# Substitutions in a minibinder against an OB-fold protein

The target is an OB-fold nucleic acid binding domain-containing protein from an Acidobacteriota bacterium.

Target sequence: MTVATGPGLGGVLLLGLLAGAAPAAGHHAFSAEFDADRPLRLVGTVSRTEWINPHSWIHVDVEGEDGEVVTWAIECGAPNALMRRGLNKNSVPVGTELVIDGFGAKNGSNTANARDITFPDGSQFFVGSSGIGAPYERR

Starting binder, our first reference: QDYLKMLDELLEKYKDDPEIQEILKEQREILEENKKKGNNVDQIFKNQMEYLKMVLEEKERARQ

Modelled complex:
Amino acid sequence: MTVATGPGLGGVLLLGLLAGAAPAAGHHAFSAEFDADRPLRLVGTVSRTEWINPHSWIHVDVEGEDGEVVTWAIECGAPNALMRRGLNKNSVPVGTELVIDGFGAKNGSNTANARDITFPDGSQFFVGSSGIGAPYERR
Amino acid sequence: QDYLKMLDELLEKYKDDPEIQEILKEQREILEENKKKGNNVDQIFKNQMEYLKMVLEEKERARQ
């Protein structure tokens, strides 16, 4: 075992069965892709959405200082989690301007994990995923 | 029309179901915050109730 790679044996030996507690199929750990210490806020225009499991995606076009448009992929919770909170695929039409609060990717790509989205009328929704270890799951 | 009152009635109806309680409390907070901002909440409530219906139907199937 394991031991060949077993730095931090205390954590591994903590009942190794828990180390094998896989996230639900189709989920991933927040800290594998996103950085809780890099909060971000984006203002962009929705160009595409994907209402799929295990995560919905909102793609927004963000205009930089030089006028260049960069498309960001924003990971949100699953469709049912969003519907629980009052959102479905018709709530976020292409062309909607959103303010997105969330966390940036560790690899520097134009990908973020969303905590909240705010619509032009000021309505704000928690859109975070569950079961991934994100900072907002302690709510 | 009074969605918060309807949610309170559902909270009483399902007072012995912790899963439903947690769902309804979250839904109520969202609806109340949007009402305070003056936002139209009709579609929010409709979507919330569609989700609740789905959960209740799943629980009924699981009992059979």

Every structure here, and the effect of every substitution, comes from computational prediction rather than measurement.

## Step 1: p.Met54Phe

Q: Would p.Met54Phe, in the binder's third helix, tighten or loosen its grip?

A: Loosen it greatly, the prediction says. Met54 rests against target Asn80 and Met83, whereas the variant finds no reliable placement. A rigid ring may not fit where flexible methionine does.

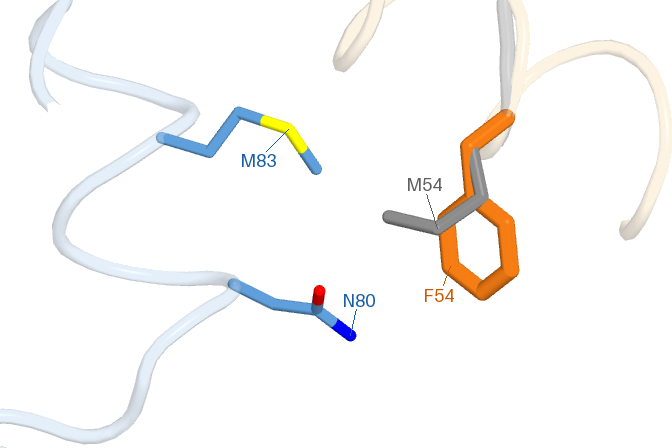
p.Met54Phe overlaid on the reference pose near target Asn80 and Met83, with the old side chain gray, the new one orange and target residues blue. The close-ups each come from a single predicted structure, whose polar contacts are dashed; a bond that most other predictions lack is treated as absent in the text.

## Step 2: p.Glu26Asp

Q: If the reference acquires p.Glu26Asp in its second helix, which way does binding move?

A: Sharply downward, most likely. Binder Glu26 forms salt bridges with target Arg84 and Arg85, and with aspartate the pose becomes uncertain. The charge is the same but the side chain is one carbon shorter, so reach probably matters.

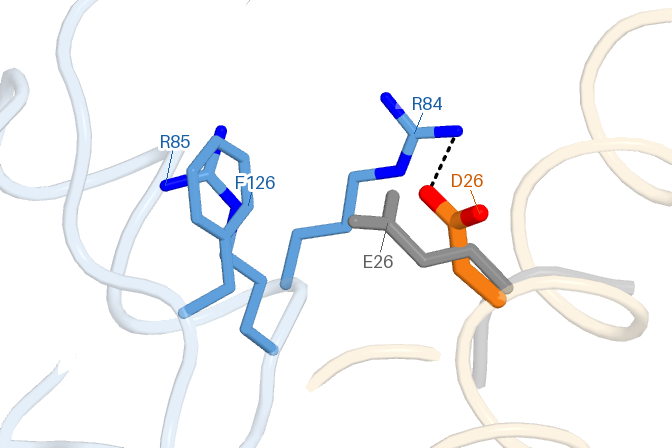
p.Glu26Asp with target Arg84, Arg85 and Phe126.

## Step 3: p.Lys37Thr

Q: Does p.Lys37Thr, late in the second helix, damage the interface?

A: Yes, binding likely suffers badly. Binder Lys37 hydrogen bonds to the backbone of target Gly122, and no convincing complex emerges with threonine, which may be too short to span the gap.

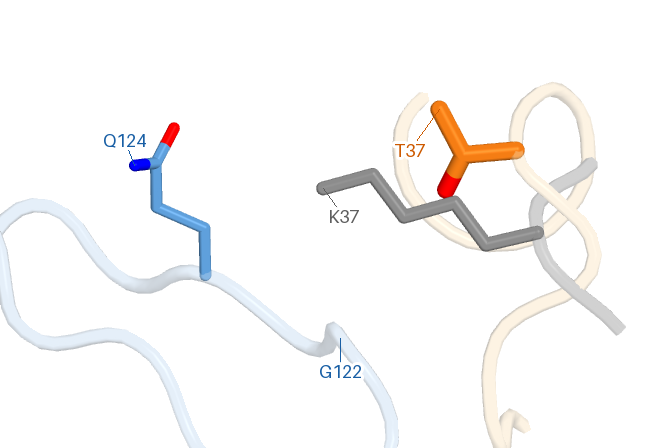
p.Lys37Thr with target Gly122 and Gln124.

## Step 4: p.Lys37Phe

Q: Is a larger residue there, p.Lys37Phe, likely to hurt the interaction?

A: Yes, it probably hurts a great deal, and the binder cannot be placed with confidence. Phenylalanine offers bulk, but its side chain cannot donate a hydrogen bond to target Gly122.

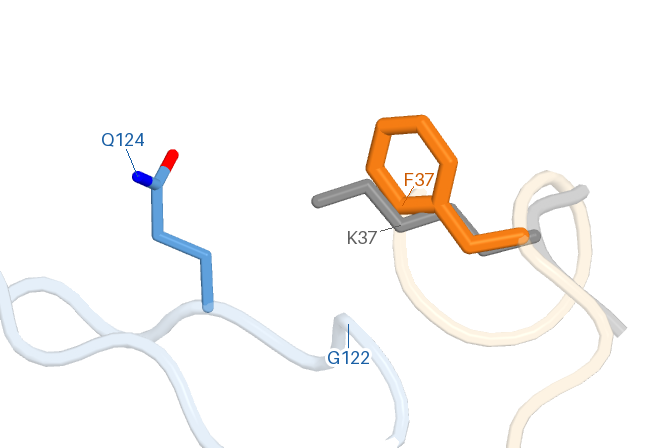
p.Lys37Phe overlaid on the reference pose, with target Gly122 and Gln124.

## Step 5: p.Met54His

Q: What does p.Met54His mean for target engagement?

A: Probably much weaker engagement. The modelled pose is again unreliable. Histidine is stiffer and more polar than methionine, and may be a poor partner for the nonpolar side chain of target Met83.

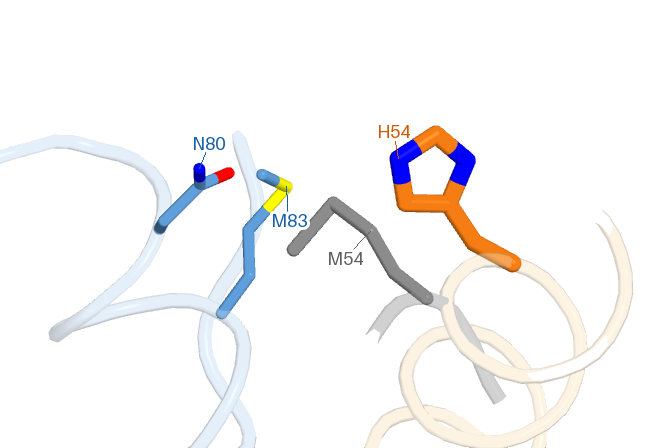
p.Met54His with target Asn80 and Met83.

## Step 6: p.Asn34Ala

Q: Would p.Asn34Ala, in the second helix, hurt the binder's grip?

A: Yes, it is predicted to weaken binding severely. Binder Asn34 only grazes target Ser123, Gln124 and Phe125, and alanine keeps no lasting contact. An amide can pair with a strand's backbone, but such light contacts do not explain so large a loss.

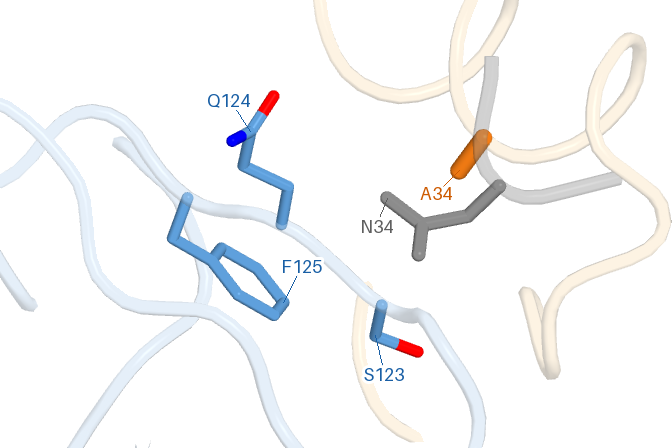
p.Asn34Ala with target Ser123, Gln124 and Phe125.

## Step 7: p.Met54Gly

Q: Does removing a side chain, with p.Met54Gly, tighten or loosen the hold?

A: It is expected to loosen it greatly. The packing against target Asn80 and Met83 disappears, and glycine may also destabilize the helix. Binder Gln48 gains a hydrogen bond to the backbone of target Arg85, which evidently does not compensate.

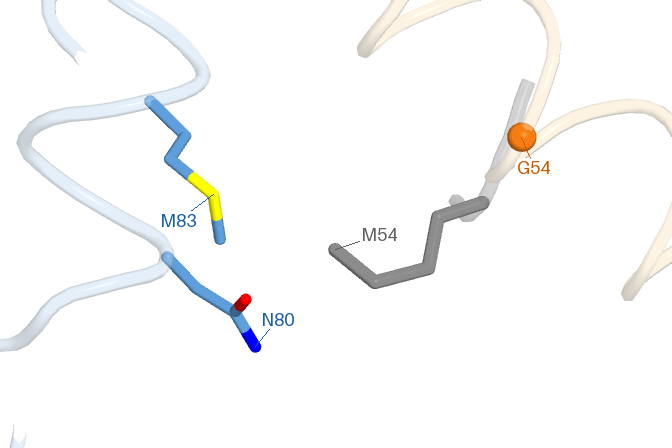
p.Met54Gly with target Asn80 and Met83.

## Step 8: p.Asn39Val

Q: Suppose the reference, still the starting binder, acquires p.Asn39Val in the loop between its second and third helices. Where does binding go?

A: Upward, most likely. Asn39 lies against target Ser123 alone, while valine also meets Asp121 and Gly122, perhaps because its compact, branched shape suits this surface. Binder Glu22 also gains a backbone hydrogen bond with target Arg84, and binder Gln48 bonds to the backbone of target Arg85, so the benefit may extend beyond the loop. This variant becomes the reference.

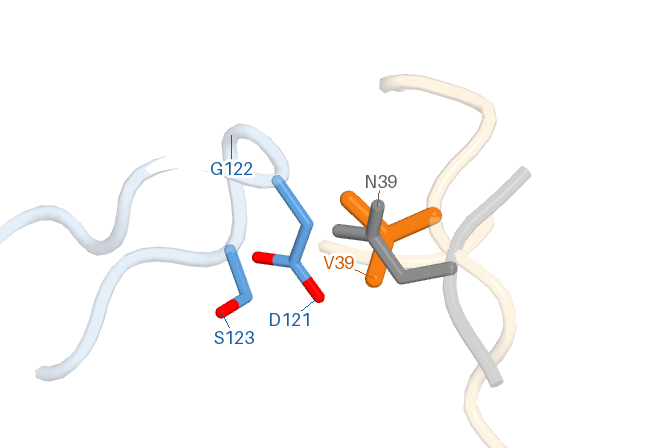
p.Asn39Val with target Asp121, Gly122 and Ser123.

## Step 9: p.Ile23Tyr

Q: Can you tell whether p.Ile23Tyr, in the second helix, damages the interface?

A: It likely does, and heavily. Binder Ile23 only brushes target Arg84 in this reference, yet tyrosine leaves no dependable pose. That faint contact explains little, though the ring may simply lack room.

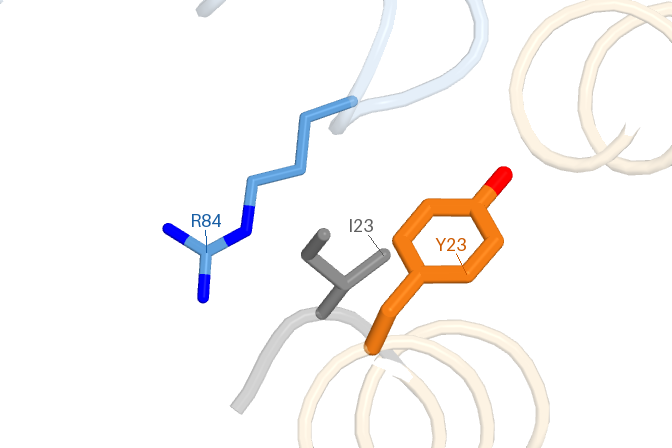
p.Ile23Tyr with target Arg84.

## Step 10: p.Gln48Ser

Q: Should we expect p.Gln48Ser, in the third helix, to hurt the interaction?

A: Yes, it likely hurts. Binder Gln48 hydrogen bonds to the backbone of target Arg85, while serine just skims target Gly86. Binder Glu22 and Gln27 also lose their hydrogen bonds with target Arg84, and binder Tyr51 loses contact with target Asn80. A long side chain here may help seat both helices.

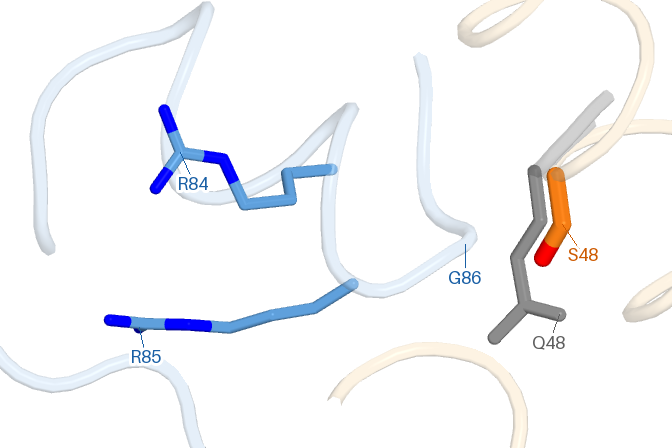
p.Gln48Ser with target Arg84, Arg85 and Gly86.

## Step 11: p.Lys37Asp

Q: What do you predict for engagement when p.Lys37Asp reverses a charge?

A: Probably far weaker engagement. In this reference, binder Lys37 hydrogen bonds to target Gln124. Aspartate makes no consistent contact, and the bond between binder Glu22 and target Arg84 goes too. Lost reach and a lost donor could explain this as readily as charge.

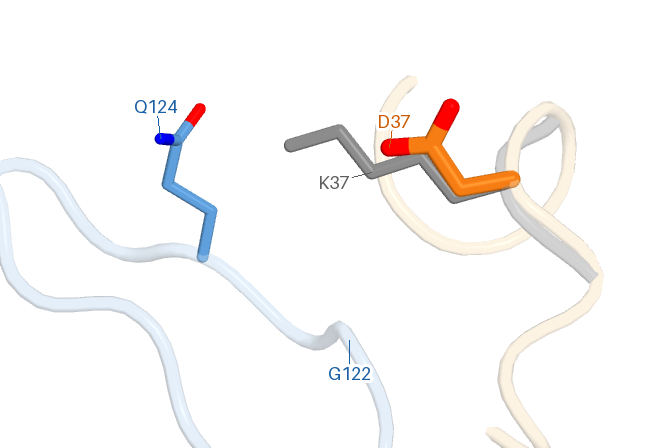
p.Lys37Asp with target Gly122 and Gln124.

## Step 12: p.Gln48Arg

Q: Would p.Gln48Arg make the grip tighter or looser?

A: Much looser, by prediction. Where glutamine bonds to the backbone of target Arg85, arginine yields no trustworthy complex. Its bulk, or its positive charge near target Arg84 and Arg85, may be responsible.

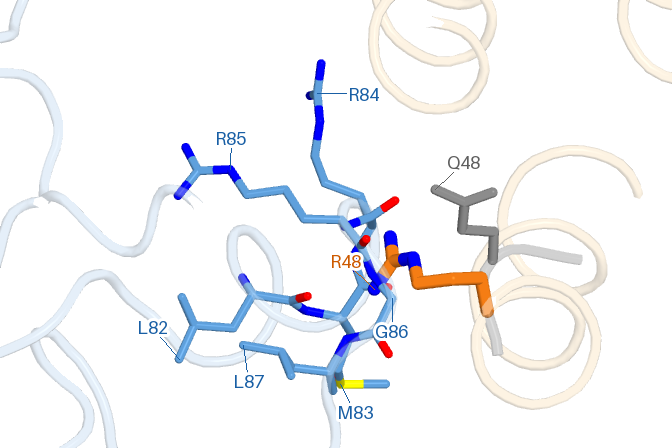
p.Gln48Arg overlaid on the reference pose, with target Leu82 through Leu87.

## Step 13: p.Asn34Tyr

Q: If the reference takes on p.Asn34Tyr, in which direction does binding move?

A: Steeply downward, most likely. In this reference, binder Asn34 sits against target Ser123 and hydrogen bonds to the backbone of target Gln124. The variant docks differently, with its tyrosine against target Pro54, which suggests that the original site cannot accommodate the ring.

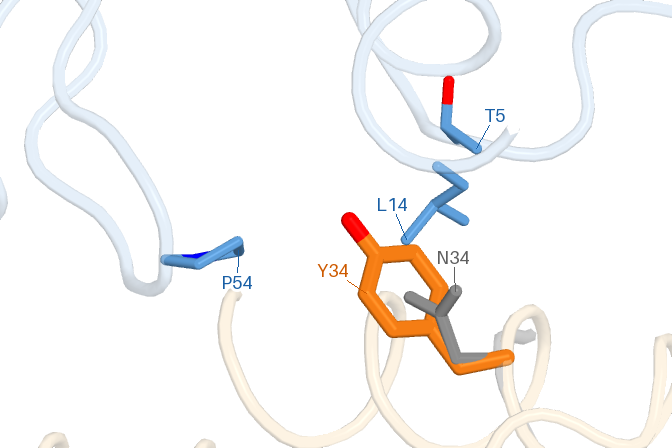
p.Asn34Tyr with the reference binder overlaid on the new pose, near target Thr5, Leu14 and Pro54.

## Step 14: p.Lys37Tyr

Q: Does p.Lys37Tyr harm the interface?

A: Yes, binding likely suffers greatly, and the binder's position becomes uncertain. Tyrosine can donate a hydrogen bond, but its rigid ring probably cannot aim it at target Gln124 as flexible lysine does.

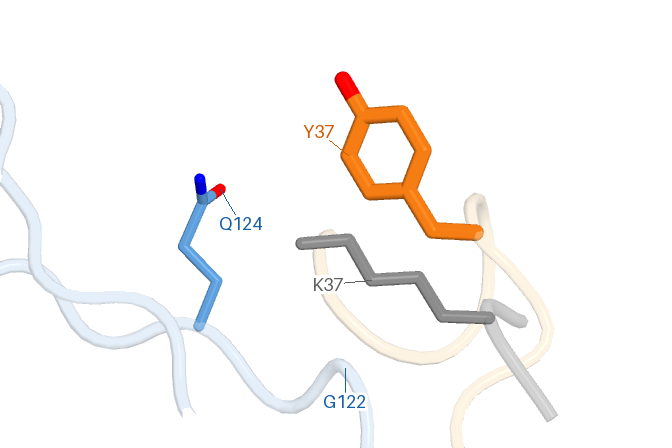
p.Lys37Tyr with target Gly122 and Gln124.

## Step 15: p.Asn47Phe

Q: Is p.Asn47Phe, in the third helix, likely to hurt the interaction?

A: Yes, probably severely. Binder Asn47 nestles against target Gly86, hydrogen bonding to its backbone and to target Asn88. Phenylalanine touches both residues but makes neither bond, and binder Gln48 loses its bond to target Arg85. This target loop seems to need a polar partner.

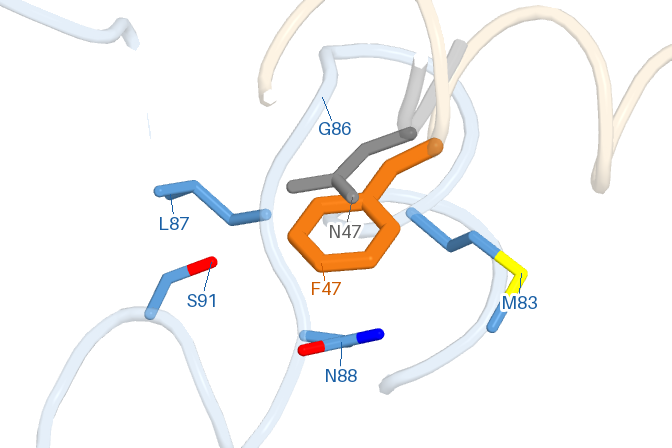
p.Asn47Phe with target Met83, Gly86, Leu87, Asn88 and Ser91.

## Step 16: p.Gln48Met

Q: What consequence does p.Gln48Met have for engagement?

A: Probably stronger engagement. The hydrogen bond to the backbone of target Arg85 gives way to packing against that residue. Methionine has roughly glutamine's reach, which serine lacks, without arginine's charge, and it may suit the nonpolar stretch of the target's arginine. This variant becomes the reference.

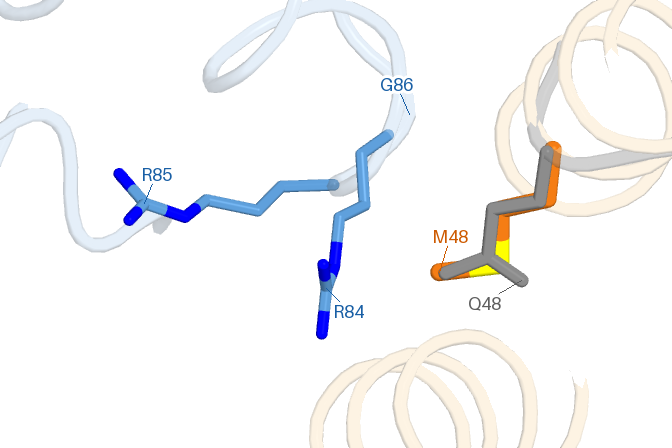
p.Gln48Met with target Arg84, Arg85 and Gly86.

## Step 17: p.Tyr51Asn

Q: Would p.Tyr51Asn, in the third helix, hurt the binder's grip?

A: Yes, it should weaken binding greatly. Like tyrosine, asparagine contacts target Met83 and Arg84, but the pose shifts. Target Arg84 loses its backbone hydrogen bond with binder Glu22 and its salt bridge with binder Glu26. The broad ring may brace the arrangement that these bonds require.

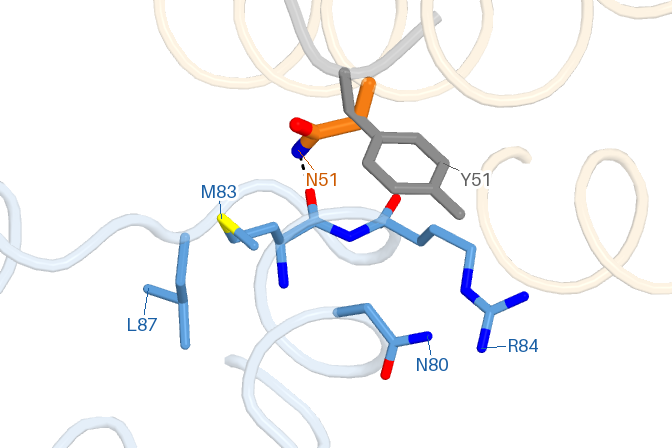
p.Tyr51Asn with target Asn80, Met83, Arg84 and Leu87.

## The resulting design: p.Asn39Val + p.Gln48Met

The best design carries p.Asn39Val + p.Gln48Met. It is predicted to bind far better than the starting binder, and its interface is modelled with confidence.

Final sequence: QDYLKMLDELLEKYKDDPEIQEILKEQREILEENKKKGVNVDQIFKNMMEYLKMVLEEKERARQ

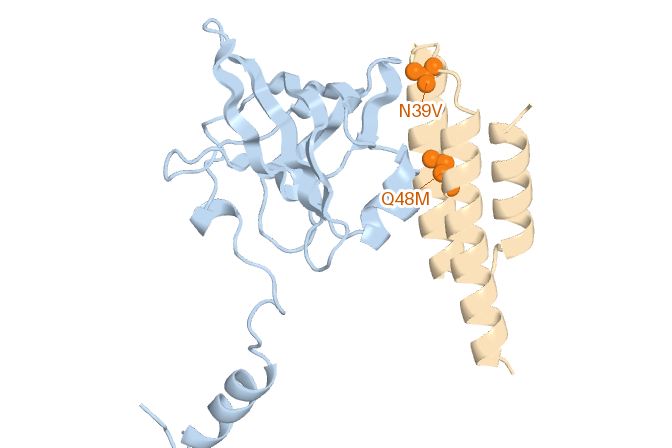
The whole final complex, with the target pale blue, the binder pale orange and the side chains of p.Asn39Val + p.Gln48Met as orange spheres.

## What this target wants from a binder

The predictions favor a binder that covers two patches of the target: the helix and loop from Met83 to Asn88, and the strand from Gly122 to Phe125.

At the first patch, they favor a long acidic side chain at binder position 26, pairing with target Arg84 and Arg85. Binder Glu22 and Gln27 add hydrogen bonds with Arg84, and binder Ile23 packs beside it. Along the binder's third helix, the preferences are a small amide at 47 for target Gly86 and Asn88, a long uncharged side chain at 48 for target Arg85, tyrosine's ring at 51 for target Met83 and Arg84, and flexible methionine at 54 for target Met83.

At the strand, they favor binder Asn34 and Lys37 as hydrogen-bonding partners for target Gln124, with a compact nonpolar residue at binder position 39 against target Gly122 and Ser123. Binder Ile30 and Ile44 cover target Phe125, although no step tests them.

The predictions argue against introducing rings at binder positions 23, 34, 37, 47 and 54, against shortening the side chains at 26, 34, 37, 48, 51 and 54, and against arginine at 48. They also favor judging each hydrogen bond in its setting: trading hydrogen bonds for packing lowers predicted binding with phenylalanine at 47, yet raises it with methionine next door at 48.